Engineer: The target is a CDI immunity protein domain-containing protein from Morganellaceae, and the binder is a 67-residue minibinder.

Target sequence: MIDSLSWLKKVEQRLINDGAGDLYCLLEVMYKEQKMNFQQFIYDASRGIGCVVSEGLEYVLDQDLDDPSEFDGACFILGDYESSTLSPQKFVELMQVITDSYITEHPENKETIERSMVRLKERYT

Starting binder sequence: RRRRMEGLSEEERFEVLFEDFLIFYRLLVGTIDNFDEIFRRFARIFSQFMDEAMRDRLYDALYEALQ

Predicted structure:
């Protein structure tokens, strides 16, 4: 349960360099507070559903919007304000990078997670 | 809903970033026991909303507030 976030740490620099330091922080806090696991996280994303990880740390996808057709990217919120928005294409790219790292260390759920990742790609590309 | 920092005055932006850092600090202090590292991560995330002067001002004010 706890605590090996080595799969996430392996992609830390890539996320930071691509302007997604808030995505890295969100995943780190998600695991430390035991909010949900990566399988559920990617499944929800594949359905366009973001996550409120803690008060003041969340992200939103198209199904979280009053009008999903206005979706312009994965929007991260720290405090009461948007910290970043990743284009749909960049979000999918980075989620694939994270997914590949996760399933390398946790192959037991590989097929289910890869199916969600395929659905996420189909949703936003 | 989601609020955007574009259009805020410099003083309004300072106040928002100050409060947002307090939330961020609370989330991380149990994991990272280093104010400078937490601040560096925060400043990187919000870098488009703070120039060097704002960053220095925030650092000083937050360091004093969290003593």
């Amino acid at each position: 349960m706890i605590d090996s976030l080595s799969w996430l740490k392996k992609v830390e620099q890539r996320l930071i360099n691509d302007g997604a330091g808030d995505l890295y922080c969100l995943l780190e806090v998600m695991y430390k507070e035991q909010k949900m696991n990566f399988q559920q996280f990617i499944y929800d994303a594949s359905r366009g559903i973001g996550c409120v990880v803690s008060e003041g740390l969340e992200y939103v996808l198209d199904q979280d919007l009053d009008d999903p057709s206005e979706f312009d990217g994965a929007c991260f919120i720290l405090g009461d304000y948007e910290s970043s928005t990743l284009s749909p294409q960049k979000f999918v790219e980075l989620m694939q990078v994270i997914t590949d790292s996760y399933i390398t260390e946790h192959p037991e759920n590989k097929e289910t997670i890869e199916r969600s990742m395929v659905r996420l790609k189909e949703r936003y590309t | 809903r989601r609020r955007r920092m574009e259009g805020l005055s410099e003083e309004e932006r300072f106040e928002v970033l100050f409060e947002d850092f307090l939330i961020f600090y609370r989330l991380l202090v149990g994991t990272i026991d280093n104010f400078d590292e937490i601040f560096r991560r925060f400043a990187r995330i919000f870098s488009q909303f703070m120039d060097e002067a704002m960053r220095d001002r925030l650092y000083d004010a937050l360091y004093e507030a969290l003593q």

Every structure here, and every shift in binding, comes from computation, not from an experiment. The first variant is N34S, in the loop between the binder's two helices. What does N34 do in the template, and what follows?

Analyst: N34 has no lasting contact with the target. With the replacement, the modelled interface stays level, so the starting design remains the template. S34 has no lasting contact either, which probably explains the result: one small polar residue takes the place of another away from the target.

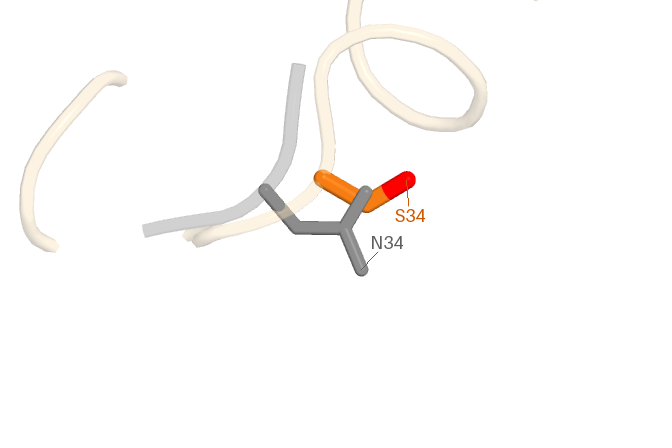
Close-up of N34S, with the old side chain in gray and the new one in orange; no target residue is close enough to be drawn. Each close-up shows one of several predicted models, with close polar atoms joined by dashes; the text counts only contacts that most of the models share.

Engineer: The next variant carries two replacements, D20M on helix 1 and F46H on helix 2. What do the old residues touch?

Analyst: D20 only grazes the target's L78, G79, D80 and Y81, while F46 lies against L78 and S83. The modelled interface improves with the pair, and both replacements go into the template. M20 now rests on L78, Y81 and S83, and H46 hydrogen-bonds to S83. Nearby, the binder's E19 gains a hydrogen bond to Y81 and I23 reaches L78, though R2, M5 and L8 each lose a contact. A likely reason is that methionine suits this partly nonpolar strand better than a charged aspartate does, but the two replacements are never separated, so neither earns the credit alone.

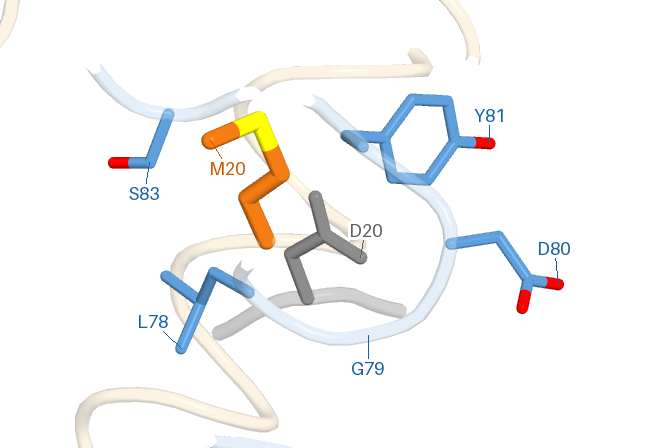
Close-up of D20M beside target residues L78, G79, D80, Y81 and S83.

Engineer: Now M5L, in the N-terminal loop. Does M5 have much to lose?

Analyst: Very little, since in the current template it just brushes the target's E82. Even so, the modelled interface improves, and L5 is carried forward. The new side chain makes only slight contact with Y81 and E82. That is too small a difference to explain the gain, so the cause stays open.

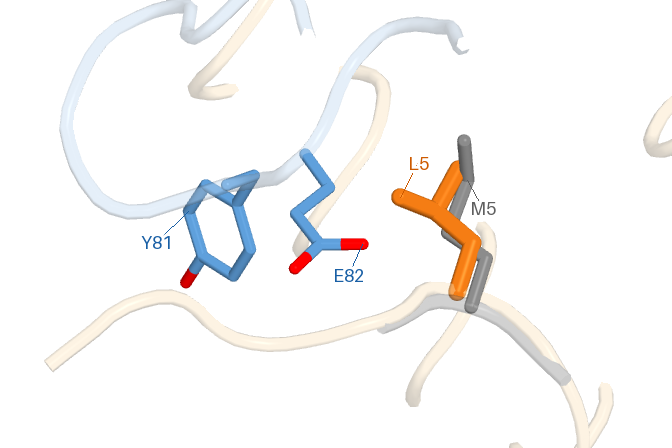
Close-up of M5L beside target residues Y81 and E82.

Engineer: Next come R1T, at the start of the chain, and I23V, on helix 1, together.

Analyst: R1 is at the edge of the interface, lightly touching the target's D80. I23 is more involved and sits against G56 and L78. For this pair the modelled interface neither improves nor deteriorates, and the template is unchanged. T1 still grazes D80, and V23 keeps both of its neighbours. Valine is a slightly smaller nonpolar residue, which probably explains why the contact survives.

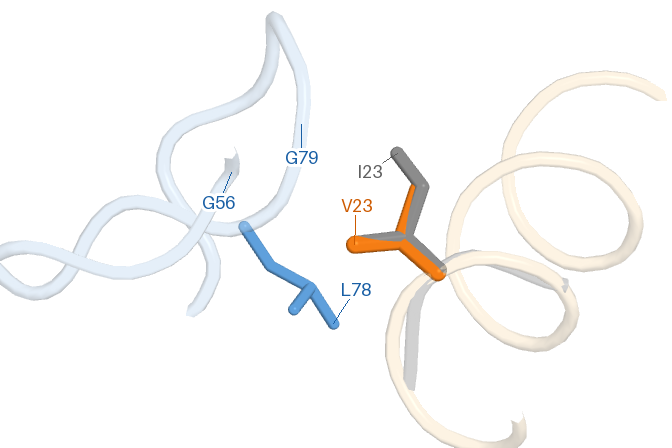
Close-up of I23V beside target residues G56, L78 and G79.

Engineer: R2Q and R44Q remove two positive charges at once, one in the N-terminal loop and one on helix 2. What were those arginines doing?

Analyst: R2 forms a salt bridge with the target's E58 and lies along I77. R44 rests on I16 and hydrogen-bonds to N17. Without them, the modelled interface is about the same, and the template keeps both arginines. Q2 still meets I77 and Q44 still meets I16, but the salt bridge and the hydrogen bond are gone. Perhaps the retained contacts matter more here than the polar links, at least in the prediction.

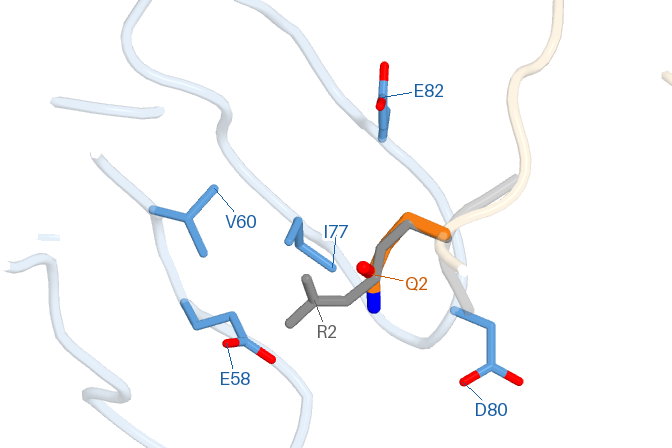
Close-up of R2Q beside target residues E58, V60, I77, D80 and E82.

Engineer: What about T31I, near the end of helix 1?

Analyst: T31 has only marginal contact with the target's E28 and K32. Here the modelled interface improves greatly, and I31 joins the template. The new side chain settles against E28, V29 and K32. Elsewhere, R41 picks up a contact with C25 while L28 gives one up. The likely reason is size and polarity: isoleucine is larger and less polar than threonine, so it can cover more of this helix, including the nonpolar V29.

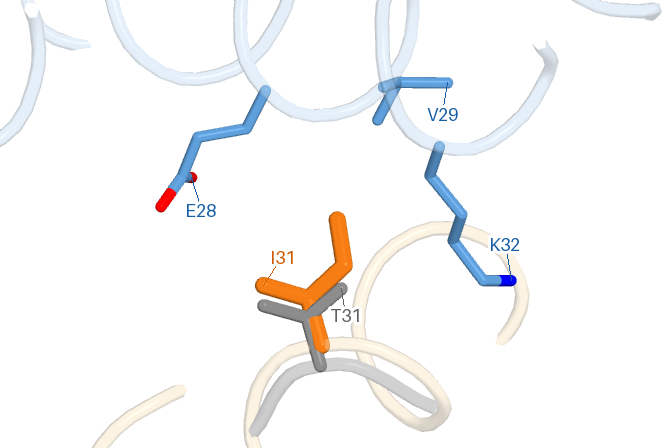
Close-up of T31I beside target residues E28, V29 and K32.

Engineer: L27H puts a polar ring in the middle of helix 1. What does L27 hold on to?

Analyst: It lies against the target's V29 and L57. After the replacement, the modelled interface shows no real change, and L27 stays in the template. H27 keeps L57 but loses V29. Its side chain hydrogen-bonds to the backbone of E55, and its own backbone bonds to K32. The new polar links may offset the lost nonpolar contact.

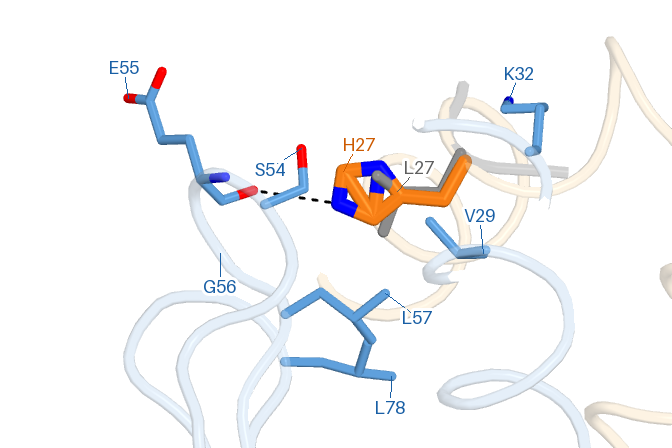
Close-up of L27H beside target residues V29, K32, S54, E55, G56, L57 and L78.

Engineer: R3K keeps the positive charge in the N-terminal loop. What is R3's role?

Analyst: Its backbone pairs with the backbone of the target's D80 and E82, while its side chain lies on Y81 and hydrogen-bonds to it. The modelled interface holds steady, and the template does too. K3 loses the hydrogen bond to Y81 but keeps the rest. Backbone pairing does not depend on having an arginine side chain, which may be why lysine is tolerated.

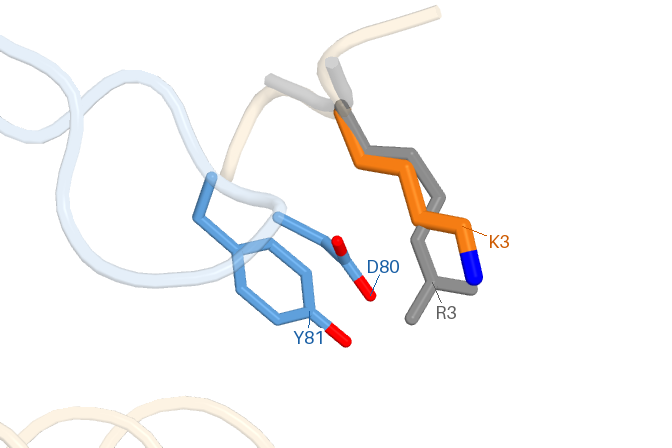
Close-up of R3K beside target residues D80 and Y81.

Engineer: The next variant combines L5T with R44Y, one in the N-terminal loop and one on helix 2.

Analyst: L5 has its slight contact with the target's Y81 and E82, and R44 has I16 plus the hydrogen bond to N17. This time the modelled interface deteriorates, and neither replacement is kept. T5 has no lasting contact, and Y44 retains I16 but not the bond to N17. E19 also loses its hydrogen bond to Y81, though it still touches that residue, and R41 loses C25. Losing the N17 bond is unlikely to be the whole story, because R44Q lost it too, in a variant that stayed level. The pair leaves the blame unassigned.

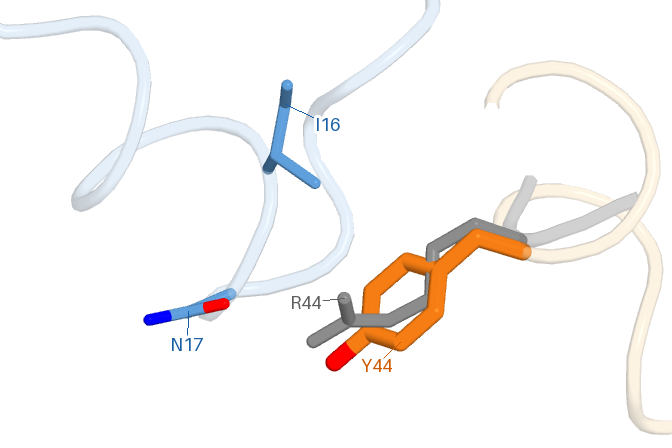
Close-up of R44Y beside target residues I16 and N17.

Engineer: R3K returns, this time alongside I23T. What is at stake at position 23?

Analyst: I23 still sits against the target's G56 and L78, and R3 has the contacts already described. The modelled interface is again much the same, so the template stands. K3 behaves as before, losing only its side-chain bond to Y81, and T23 keeps both G56 and L78. Threonine is close to valine in size, which may be enough to preserve the contact.

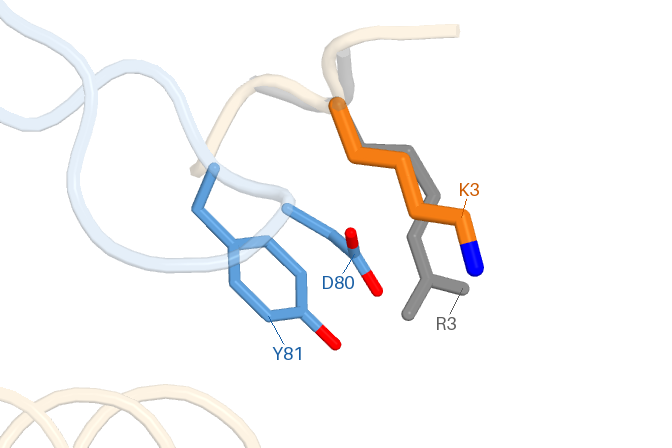
Close-up of R3K, from the variant that also carries I23T, beside target residues D80 and Y81.

Engineer: Then R4K with L27H, another loop and helix combination.

Analyst: R4 forms a salt bridge with the target's E82, and L27 lies on V29 and L57. Together the replacements leave the modelled interface roughly where it was, and the template is not updated. K4 stays against E82 without the salt bridge. H27 touches V29, S54 and L57 and makes the same two hydrogen bonds as before. Histidine's retained contacts and added polar links probably balance what is lost.

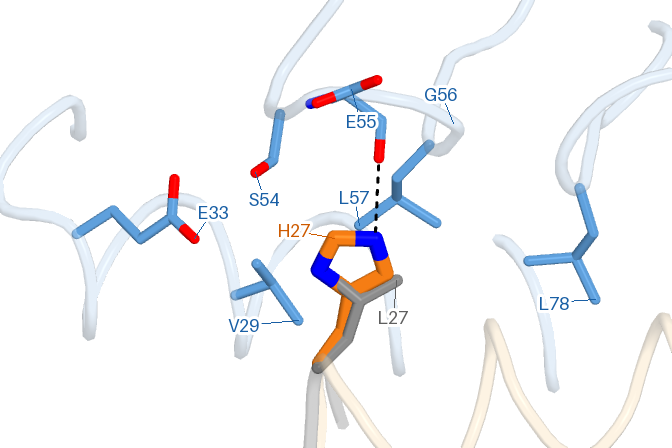
Close-up of L27H, from the variant that also carries R4K, beside target residues V29, E33, S54, E55, G56, L57 and L78.

Engineer: And R4K by itself?

Analyst: The starting point is the same salt bridge to E82. On its own, the replacement makes no clear difference to the modelled interface, and R4 remains. K4 again rests against E82 with no salt bridge modelled. Lysine is still positively charged beside an acidic residue, which may soften the loss.

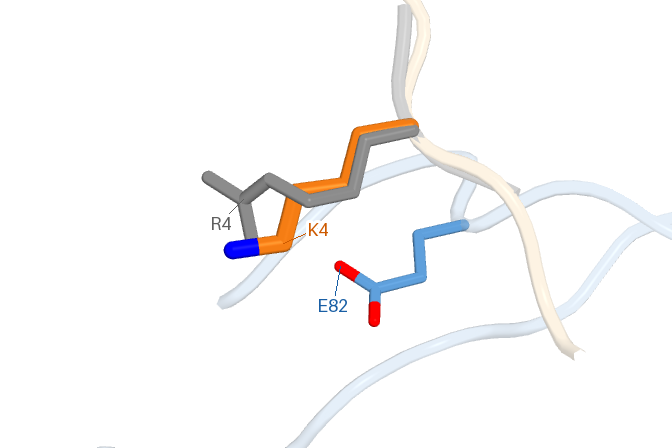
Close-up of R4K beside target residue E82.

Engineer: I23T alone, then. Does position 23 need a fully nonpolar side chain?

Analyst: I23 touches G56 and L78 on the target, and T23 is partly polar. The modelled interface stays on a par with the template, which keeps I23. Both contacts persist, so threonine's remaining nonpolar portion is probably sufficient.

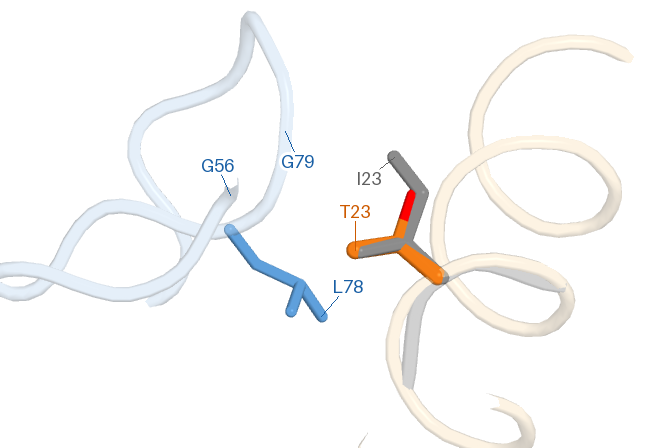
Close-up of I23T beside target residues G56, L78 and G79.

Engineer: E19F swaps a charge for an aromatic ring on helix 1. What does E19 contribute?

Analyst: A hydrogen bond to the target's Y81. Taking it away leaves the modelled interface essentially unmoved, and E19 is retained. F19 finds no lasting contact of its own, although H46 now also rests against S83. The hydrogen bond appears to add little to the prediction.

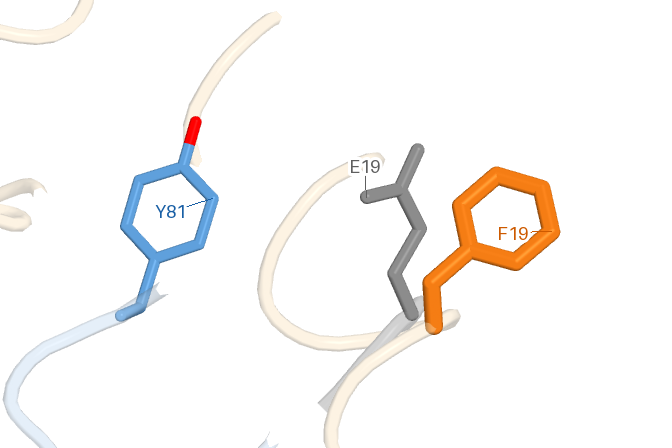
Close-up of E19F beside target residue Y81.

Engineer: R41K is on helix 2, where the arginine looks busy.

Analyst: It is: R41 forms salt bridges with the target's E12 and E28 and also touches Y24 and C25. Yet the modelled interface comes out about even, and the template does not change. K41 keeps only the salt bridge to E12. Holding a positive charge near that acidic residue may be what counts, though the contacts alone cannot prove it.

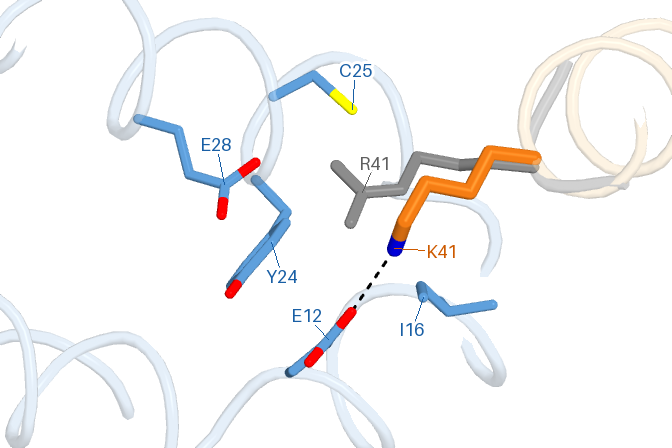
Close-up of R41K beside target residues E12, I16, Y24, C25 and E28.

Engineer: Now I45H, also on helix 2. What surrounds I45?

Analyst: The target's G21 and D22. With histidine there the modelled interface deteriorates, so I45 stays. H45 still meets G21 but loses D22. Around it, R41 loses Y24 and C25, and H46 loses its hydrogen bond to the backbone of S83. R41K dropped the same two R41 contacts without a clear cost, so they are unlikely to explain this alone. More likely, a polar ring is a poor replacement for isoleucine's nonpolar bulk at this spot.

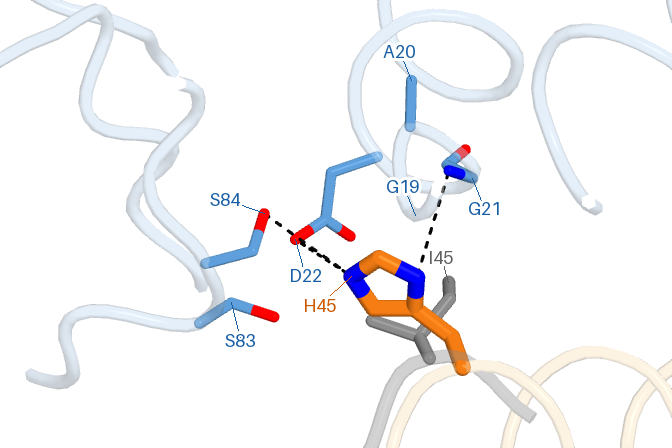
Close-up of I45H beside target residues G19, A20, G21, D22, S83 and S84.

Engineer: Which design is the overall best?

Analyst: The template carrying D20M, F46H, M5L and T31I. Compared with the starting design, its modelled interface improves greatly.

Final binder sequence: RRRRLEGLSEEERFEVLFEMFLIFYRLLVGIIDNFDEIFRRFARIHSQFMDEAMRDRLYDALYEALQ

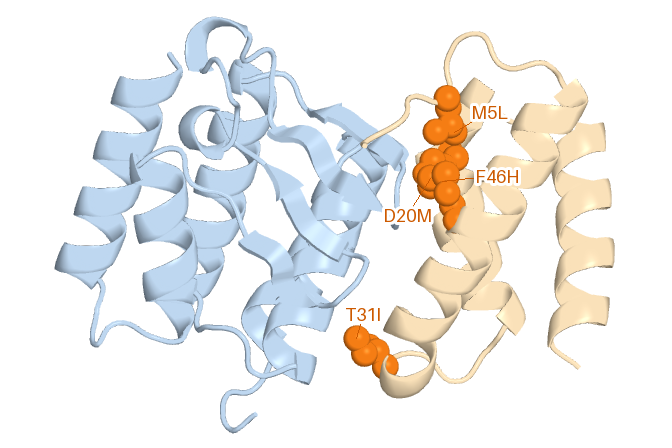
The whole final complex, with the target in pale blue, the binder in pale orange, and the side chains that differ from the start shown as orange spheres.

Engineer: So what does this target want from a binder?

Analyst: The predictions favor nonpolar side chains at a few positions. The clearest case is 31, where isoleucine covers E28, V29 and K32 far better than threonine. Position 45 also favors isoleucine, against G21 and D22, and histidine there is best avoided. Methionine at 20 with histidine at 46 suits the strand around L78, Y81 and S83, but only as a pair. Leucine at 5 is favored over methionine for reasons the contacts do not show, and threonine at 5 with tyrosine at 44 is a pair to avoid.

Other positions are more forgiving. Position 23 needs only a modest side chain against G56 and L78, since valine and threonine both hold level, and 27 accepts leucine or histidine near L57. The arginines at 2, 3, 4, 41 and 44 face a surface with several acidic residues, including E12, E28, E58 and E82. Lysine serves about as well at 3, 4 and 41, and glutamine at 2 and 44 together costs nothing clear. A single polar link, such as E19's bond to Y81, is therefore a weak reason to protect a residue: here, filling a thinly covered patch with a well-matched nonpolar side chain is the better-supported move.